An arginine juts from a helix of RsfS, the ribosomal silencing factor of Gammaproteobacteria, at the site this antibody Fv was designed against. A methionine and histidines share its helix, and a cluster of aspartates lies nearby.

Target sequence: MQGKALQDFVIDKIDDLKGQDIVAIDVHGKSSITDCMIICTGTSTRHVMSIADHVVQESRAAGMLPLGVEGEAAADWIVVDLGDVMVHVMQEESRRLYELEKTLELMREVAAGGRWHQNAGLGTDRL

Starting design: VH: QVQLVQSGAEVKKPGASVKVSCKAFGYRFNLFLIHWVRQAPGQGLEWVGWIDSDDGETNYAQKFQGRVTMTRDTSISTAYMELSRLRSDDTAVYYCARSYPYAGPLDIWGQGTMVTVSS VL: DIQMTQSPSSVSASVGDRVTIACRASESVGNELNWYQQRPGKAPQLLIYAASRLQSGVPSRFSGSGSGTDFTLTINSLQPEDFATYYCQQDYEPPYTFGGGTKLEIK

Structure prediction before any mutation:
């Protein structure tokens, strides 16, 4: 399972546990790591852990062994790497903070290096 | 594999108590609720309550309030239901089943424990 | 307490038939409605959750529909293994009540 089918599968599994504010971001051609980022909000560490666990277990049952799972100890932000799709399950506070920090980190890297890389945007010139 | 395995059948007299166990295998016990559901012979399903495997919080149907006690032992991934002051109409198969705390479908069920209350 | 009413209480049908089973809640449960299959002498098994979502491993001949108070389980092209009792359940608010069941028998 891959592409749009994998995105829909992940969204369904997040919905199963009432994950909030689900956003799918197409990063194909913008990221070397994955094609799609799916972000959702859990209302507590227990909710975040439960959503992530469900995605992992259902992916395994469908024959898709996750490549990695990060952040389970603190459970304010868990990342499930499914290859073509990277799933971010976050508490609201962490979601706002990490989006800001991620934006600032990207801006600092662009400003400091002046470099282009092909995963920064679809409109980036050919490298 | 994911499964719930229950203790064996019980025969009790009216007025006694029964304690049924439900041992979990193959999943993170603490992430789930354990529900108890009973079925009298030839009858439908009746929800008794749940216990949160993490912190031991419980929620009982009002019909059983004051007679049922649900507990768990996280070190052996086991939930328990104790029903006191048994009556003949408590004769039933008692099932345990799990759900996540955020969605209520009971996706895995134990095999059931027959409890017979006879005078 | 939310009361769940199933109809019919029993139905006779043949292999290959299409069968529908209704479930009505006494007040709105949104889409918080599950369907279970119970074969004789066995524990119930989850078929459908959230009114219309198919549980993993359940054949696609099963489908669910409805919202609010009125729900339907549909079985297309009955197979011999589908002769069982079917229960709906709301998980909107405790107590998480079940319907009375619908027994599906071989004609």
């Amino acid at each position: 399972m891959q592409g749009k089918a994998l995105q829909d599968f992940v969204i369904d599994k997040i919905d199963d546990l009432k994950g909030q504010d689900i956003v799918a971001i197409d990063v194909h051609g913008k990221s070397s790591i994955t094609d799609c980022m799916i972000i959702c909000t859990g209302t507590s560490t227990r909710h975040v852990m439960s959503i992530a666990d469900h995605v992992v277990q259902e992916s395994r049952a469908a024959g898709m062994l996750p490549l990695g799972v990060e952040g389970e100890a603190a459970a304010d932000w868990i990342v499930v790497d499914l290859g073509d799709v990277m799933v971010h399950v976050m508490q609201e506070e962490s979601r706002r903070l990490y989006e800001l920090e991620k934006t600032l980190e990207l801006m600092r890297e662009v400003a400091a290096g002046g470099r282009w890389h092909q995963n920064a945007g679809l409109g980036t010139d050919r490298l | 594999q994911v499964q719930l395995v229950q203790s064996g059948a019980e025969v009790k007299k009216p007025g006694a108590s029964v304690k049924v166990s439900c041992k979990a295998f193959g999943y993170r016990f603490n992430l789930f609720l354990i529900h108890w559901v009973r079925q009298a012979p030839g009858q439908g399903l009746e929800w008794v309550g749940w216990i949160d495997s993490d912190d031991g919080e419980t929620n009982y149907a009002q019909k059983f309030q004051g007679r049922v006690t649900m507990t768990r032992d996280t070190s052996i991934s086991t939930a328990y239901m104790e029903l006191s002051r048994l009556r003949s109409d408590d004769t039933a198969v008692y099932y345990c089943a799990r759900s996540y705390p955020y969605a209520g479908p009971l996706d895995i069920w134990g095999q059931g424990t027959m409890v017979t209350v006879s005078s | 307490d939310i009361q769940m009413t199933q109809s019919p209480s029993s139905v006779s049908a043949s292999v290959g038939d299409r069968v529908t089973i209704a479930c009505r809640a006494s007040e709105s449960v949104g889409n918080e409605l599950n369907w279970y299959q119970q074969r004789p002498g066995k524990a119930p098994q989850l078929l459908i959750y959230a009114a219309s979502r198919l549980q993993s491993g359940v054949p696609s001949r099963f489908s669910g529909s409805g919202s609010g108070t009125d729900f339907t389980l549909t079985i297309n092209s009955l197979q011999p293994e589908d002769f069982a009792t079917y229960y709906c359940q709301q998980d909107y608010e405790p107590p998480y009540t079940f319907g009375g069941g619908t027994k599906l028998e071989i004609k």

All the structures and shifts in binding here were computed, and none was measured. Numbering runs sequentially along each chain and follows no antibody scheme. Each trial was built on and compared with the best design so far, which I'll call the reference.

The first trial was heavy-chain Asp52Thr in CDR-H2, where the aspartate formed a salt bridge with target Arg46. Predicted binding strength was far lower than for the reference. The variant could not be placed reliably on the target. Threonine is uncharged, so losing the arginine's charge partner was the likely cause.

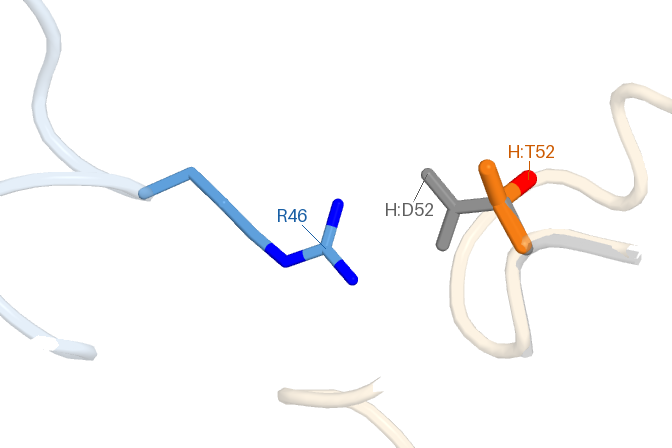
Heavy-chain Asp52Thr is laid onto the earlier design's pose beside target Arg46, with the old side chain gray, the new one orange and the target residue blue. Here and below, any dashes link polar atoms that lie close in one sampled model; only those that persist from model to model count as bonds in the text.

Trial 2 combined heavy-chain Pro101Glu in CDR-H3 with light-chain Arg53Tyr in CDR-L2. The proline grazed target Arg46 and Ser50, while the arginine formed salt bridges with target Asp15 and Asp16 and hydrogen-bonded to the backbone of Asp12. Introducing the pair sharply decreased predicted affinity, and no trustworthy complex emerged. Removing a positive charge from that acidic patch was plausibly costly, though either edit could have been responsible.

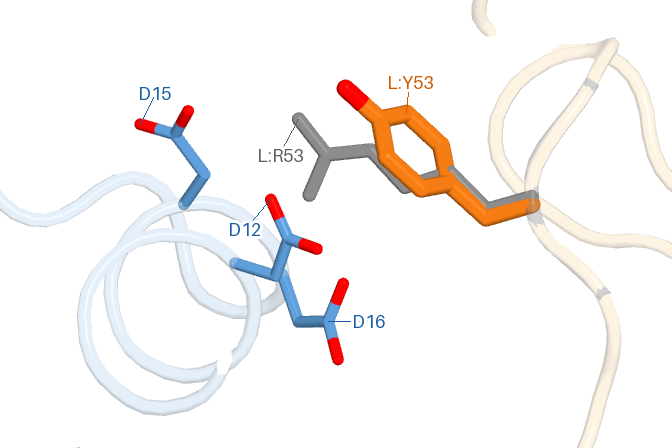
Light-chain Arg53Tyr is laid onto the earlier design's pose near target Asp12, Asp15 and Asp16.

Trial 3 paired heavy-chain Arg28Asn and Leu31Asp in CDR-H1. The arginine formed salt bridges with target Asp53 and Glu72. The leucine rested against target Met49 and Asp53, and its backbone hydrogen-bonded to Arg46. I'd call this pair a loser for predicted binding, by a wide margin. Its position on the target was uncertain. Together the edits removed a positive charge and added a negative one near target Asp53, which suggested repulsion, but this trial could not separate them.

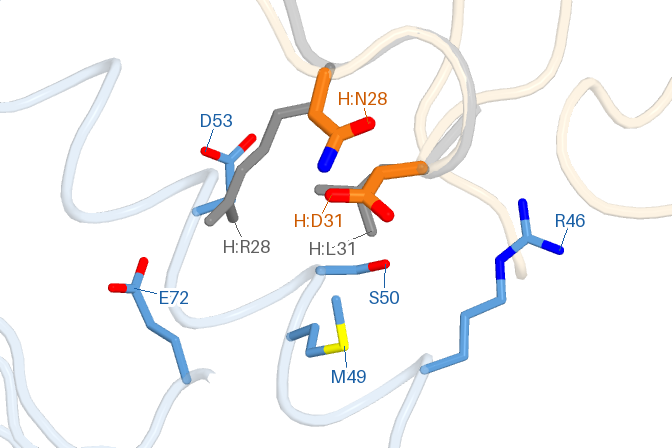
Heavy-chain Arg28Asn and Leu31Asp are shown with target Arg46, Met49, Asp53 and Glu72.

Trial 4 was light-chain Arg53Lys, at the arginine facing target Asp12, Asp15 and Asp16. With lysine in place, the target was predicted to be engaged better, and this variant became the reference. Lysine kept the salt bridges to Asp15 and Asp16 and replaced the backbone hydrogen bond to Asp12 with a salt bridge. Its compact charged tip may have fitted among the carboxylates more easily. Elsewhere, target Arg46 gained a contact with heavy-chain Asp54 and lost its bond to the heavy-chain Leu31 backbone.

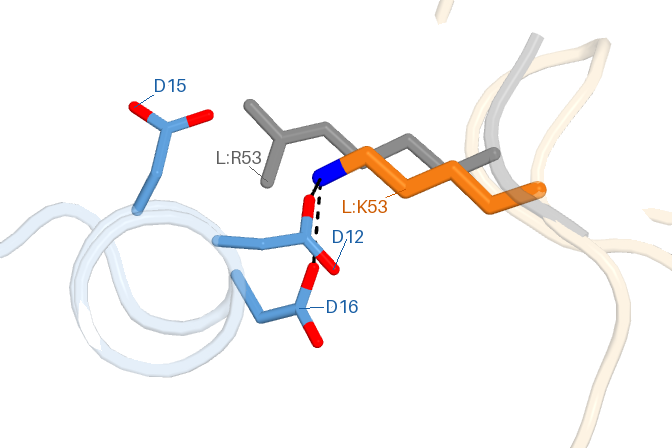
Light-chain Arg53Lys is shown with target Asp12, Asp15 and Asp16.

Trial 5 was heavy-chain Tyr102Ile in CDR-H3. The tyrosine lay against target Leu17, Arg46, His47 and Ser50 and hydrogen-bonded to the His47 backbone. The variant was expected to bind on par with the reference and was not kept. Isoleucine contacted just Lys18 and His47 on the target, but heavy-chain Leu31 regained its bond to target Arg46 and reached Ser50, while heavy-chain Tyr100 settled against target Asp53. Those adjustments may have offset the missing ring.

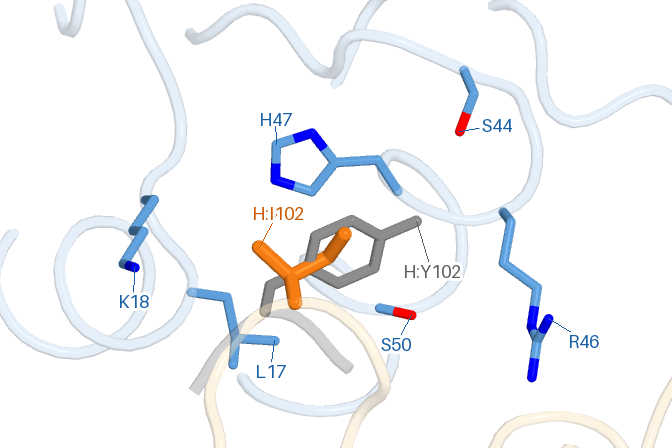
Heavy-chain Tyr102Ile is shown with target Leu17, Lys18, Arg46, His47 and Ser50.

Trial 6, heavy-chain Leu31Gln, replaced the leucine lying against target Met49 and Asp53. Computed binding strength fell far below that of the reference. Glutamine only brushed target Arg46, Met49 and Ser50. Heavy-chain Tyr102 also lost its hydrogen bond to target His47, and light-chain Lys53 its salt bridge to target Asp15. A polar amide probably could not reproduce the leucine's packing, with effects that spread across the interface.

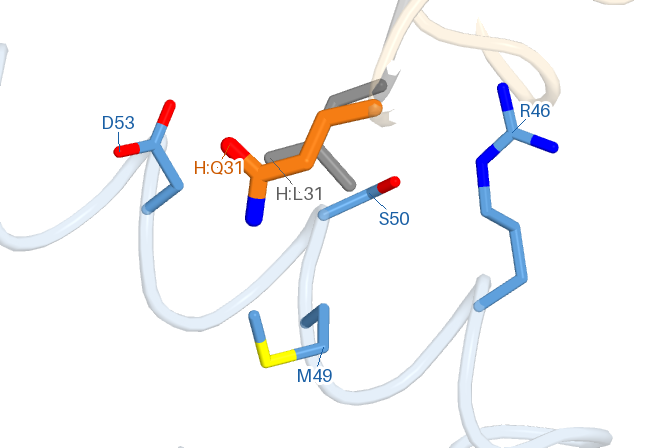
Heavy-chain Leu31Gln is shown with target Arg46, Met49 and Ser50.

Trial 7 was heavy-chain Asn30Phe in CDR-H1, where the asparagine bonded to target Arg46 through its own backbone. Introducing phenylalanine increased predicted affinity, and the edit was carried forward. The backbone bond survived, the new residue packed against target Met49, and heavy-chain Arg28 added packing against target Asp53. Methionine's flexible, sulfur-containing side chain pairs well with aromatic rings, so this likely added a hydrophobic contact without sacrificing a polar one.

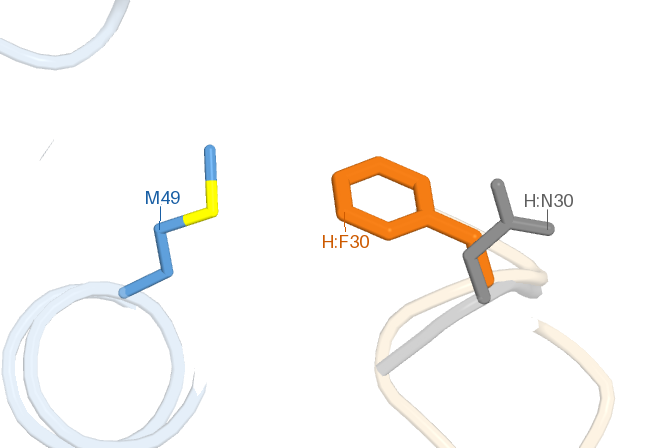
Heavy-chain Asn30Phe is shown with target Met49.

Trial 8, heavy-chain Leu31Arg, returned to the leucine beside target Met49 and Asp53. Going by the prediction, I'd call it a heavy loser for binding. No dependable bound arrangement was found. Although arginine could in principle pair with Asp53, its length and charge probably suited this spot poorly.

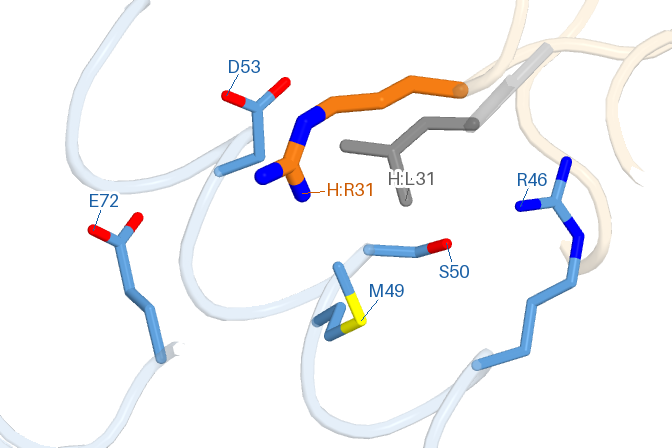
Heavy-chain Leu31Arg is shown with target Arg46, Met49, Asp53 and Glu72.

Trial 9 was light-chain Pro94Thr, at a CDR-L3 position with no consistent target contact. With threonine in place, the modelled target was engaged about as well as by the reference, which stayed unchanged. Threonine found no lasting contact either, presumably because it sat too far away.

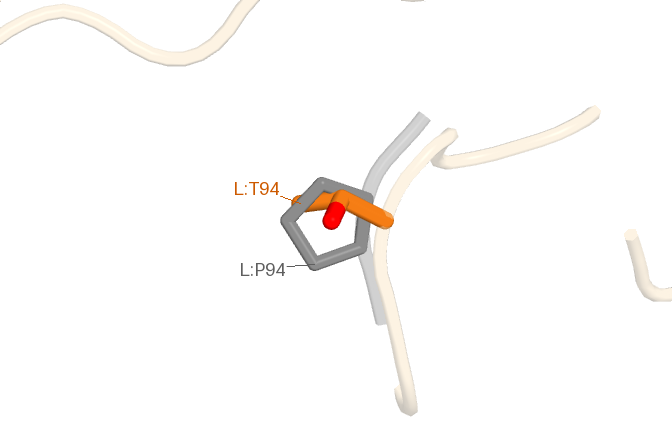
Light-chain Pro94Thr is shown, with no target residue close enough to draw.

Trial 10 was light-chain Tyr49Lys. This framework tyrosine hydrogen-bonded to target Lys13 and Asp16 and leaned on the latter. The variant was expected to show binding comparable to the reference and was set aside. Lysine formed a salt bridge with target Asp16, and light-chain Lys53 gained a hydrogen bond to the target's Asp12 backbone. However, the new charge also sat near target Lys13, so attraction and repulsion may have cancelled.

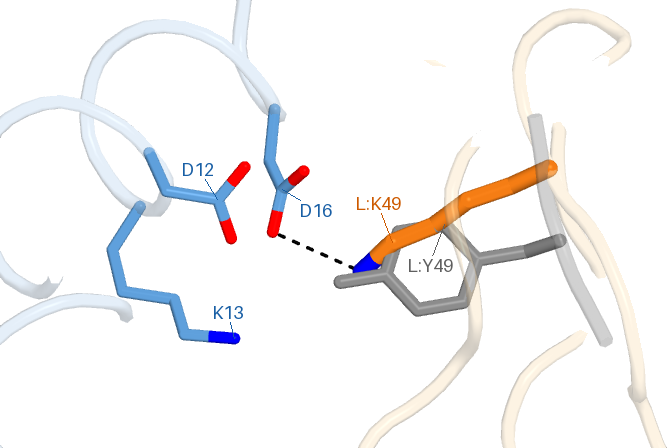
Light-chain Tyr49Lys is shown with target Asp12, Lys13 and Asp16.

Trial 11 combined heavy-chain Pro105Tyr in CDR-H3 with light-chain Tyr92Asp in CDR-L3. Neither original residue touched the target consistently. Predicted binding strength was higher than for the reference, and both edits were kept. The new tyrosine skimmed target Asp16, Leu17 and His54, the aspartate made no stable contact, and the backbone of heavy-chain Tyr102 gained a hydrogen bond to target Lys18. A change in loop shape was possible, but neither edit could be credited alone.

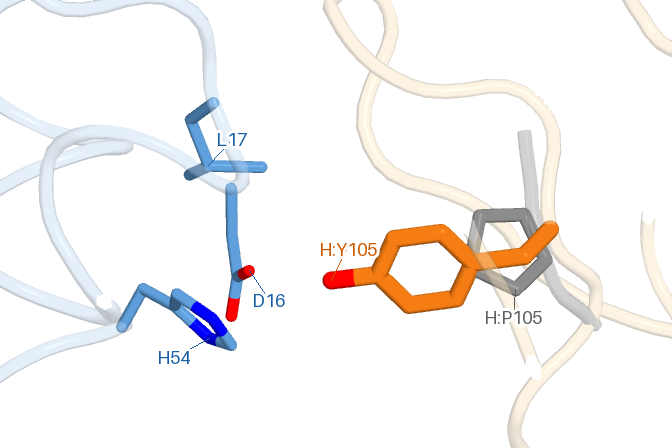
Heavy-chain Pro105Tyr is shown with target Asp16, Leu17 and His54.

Trial 12 was light-chain Ser56Thr in CDR-L2, where serine lightly touched target Glu58 and Ala61. I'd call it neutral for predicted binding, and it was not retained. Threonine hydrogen-bonded to Glu58, but such a bond at the rim may have gained little over bonding to water.

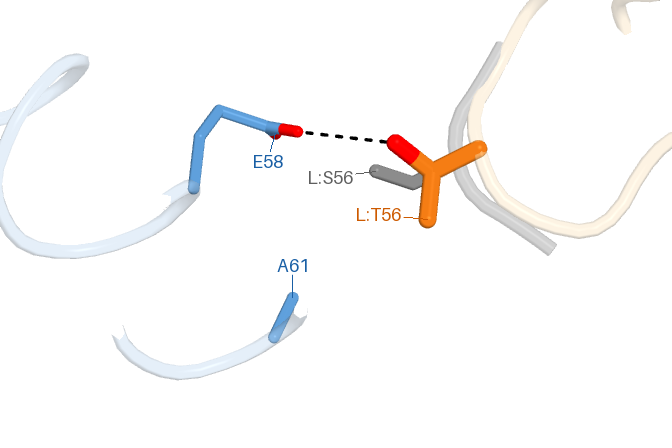
Light-chain Ser56Thr is shown with target Glu58 and Ala61.

Trial 13 was heavy-chain Tyr102Phe. The tyrosine sat against target Leu17, Arg46, His47 and Ser50, with hydrogen bonds to Lys18 and His47. With phenylalanine in place, the target was predicted to be engaged about equally well, so the reference stood. The ring kept its packing partners, the hydrogen bonds disappeared, and heavy-chain Tyr100 added packing against target Asp53. As with isoleucine, the hydroxyl appeared dispensable.

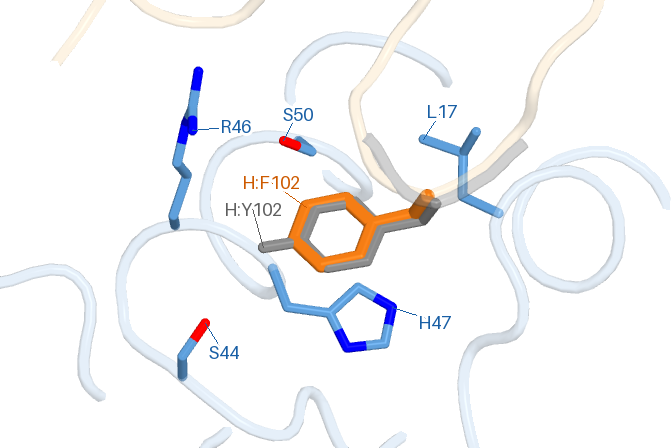
Heavy-chain Tyr102Phe is shown with target Leu17, Ser44, Arg46, His47 and Ser50.

Trial 14 was heavy-chain Leu31Trp, again at the leucine contacting target Met49 and Asp53. The variant was expected to bind much more weakly than the reference. Tryptophan reached the same residues, but heavy-chain Arg28 lost its salt bridge and packing with Asp53, and heavy-chain Phe30 came off Met49. New contacts from heavy-chain Pro101 to target Arg46 and heavy-chain Tyr102 to target Ser44 did not compensate. The bulky indole probably crowded its neighbours.

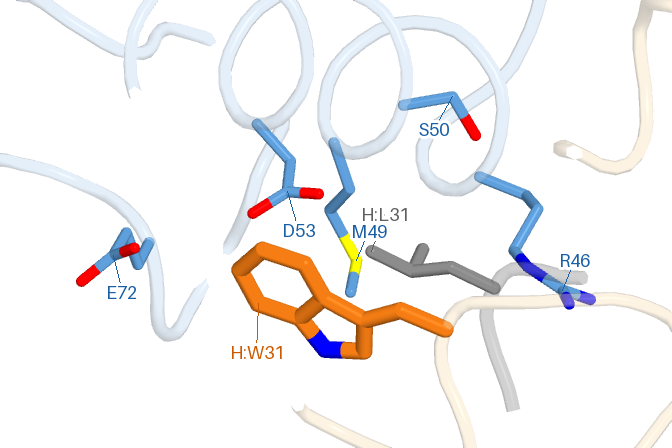
Heavy-chain Leu31Trp is shown with target Arg46, Met49, Asp53 and Glu72.

Trial 15, heavy-chain Tyr105Phe, altered the ring that skimmed target Asp16, Leu17 and His54. The variant was predicted to bind on par with the reference, and tyrosine stayed. Phenylalanine still grazed Asp16 and His54, and light-chain Lys53 added packing against target Asp12. This hydroxyl also seemed to contribute little.

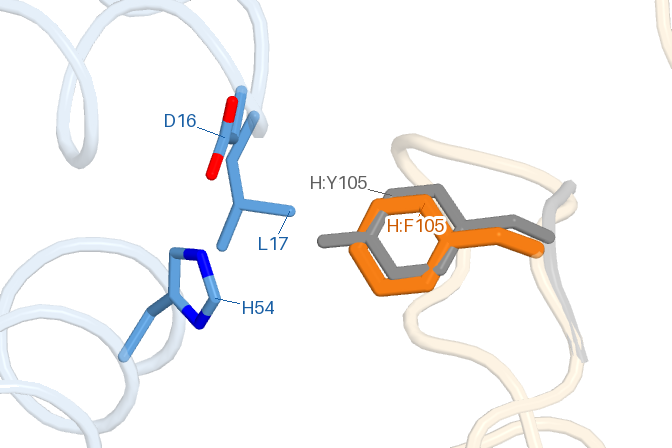
Heavy-chain Tyr105Phe is shown with target Asp16, Leu17 and His54.

Trial 16, heavy-chain Tyr105Thr, removed that same lightly touching ring altogether. Computed binding strength was roughly level with the reference, which was retained. Threonine made no persistent target contact, so the gain in trial 11 probably did not require the ring. It could have come from removing the proline, from light-chain Tyr92Asp, or from both.

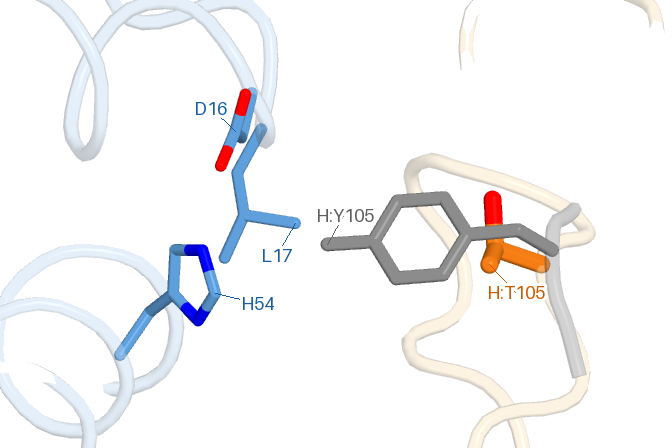
Heavy-chain Tyr105Thr is shown with target Asp16, Leu17 and His54.

Trial 17 was heavy-chain Arg28Asn alone, replacing the arginine paired with target Asp53 and Glu72. Introducing it left predicted affinity essentially unchanged, and the reference stood. Asparagine gave up the salt bridges and merely brushed target Met49, so those bridges were apparently worth little. That pointed to heavy-chain Leu31Asp as the main problem in trial 3, although the surrounding design had changed since then.

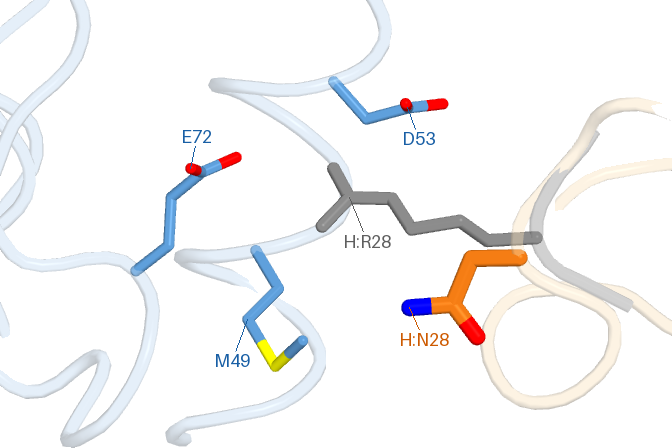
Heavy-chain Arg28Asn is shown with target Met49, Asp53 and Glu72.

The best design overall came from trial 11 and carried heavy-chain Asn30Phe and Pro105Tyr with light-chain Arg53Lys and Tyr92Asp. It was predicted to bind far better than the start, with a confidently modelled interface.

Final design: VH: QVQLVQSGAEVKKPGASVKVSCKAFGYRFFLFLIHWVRQAPGQGLEWVGWIDSDDGETNYAQKFQGRVTMTRDTSISTAYMELSRLRSDDTAVYYCARSYPYAGYLDIWGQGTMVTVSS VL: DIQMTQSPSSVSASVGDRVTIACRASESVGNELNWYQQRPGKAPQLLIYAASKLQSGVPSRFSGSGSGTDFTLTINSLQPEDFATYYCQQDDEPPYTFGGGTKLEIK

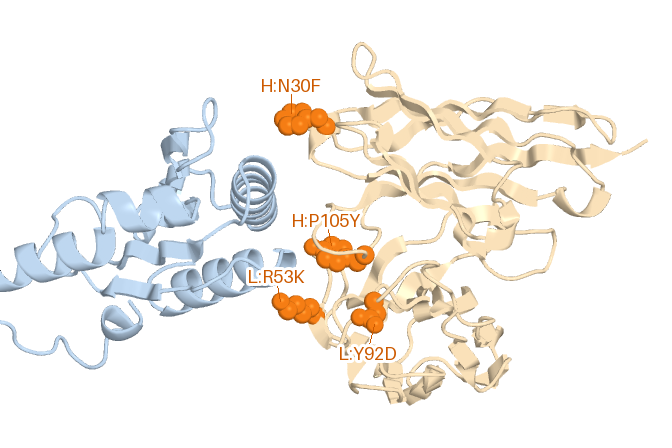
The final complex is shown with the target pale blue, the binder pale orange and the side chains that differ from the start as orange spheres.

Against this target, the predictions favored well-fitted hydrophobic packing around its Met49, supplied by phenylalanine at heavy-chain 30 and leucine at heavy-chain 31. They also favored complementary charges, with heavy-chain Asp52 facing target Arg46 and light-chain Lys53 among target Asp12, Asp15 and Asp16. Heavy-chain Tyr100 and Tyr102 covered the surface around target Leu17 and Ser50, and position 102 also accepted phenylalanine or isoleucine. Tyr100 was never varied, nor was light-chain Glu32, which paired with target Lys18. Heavy-chain 28 and 105 and light-chain 49, 56 and 94 tolerated change. The predictions argued against polar, charged or oversized replacements for heavy-chain Leu31, against removing the acid at heavy-chain 52 and, less certainly, against losing the positive charge at light-chain 53.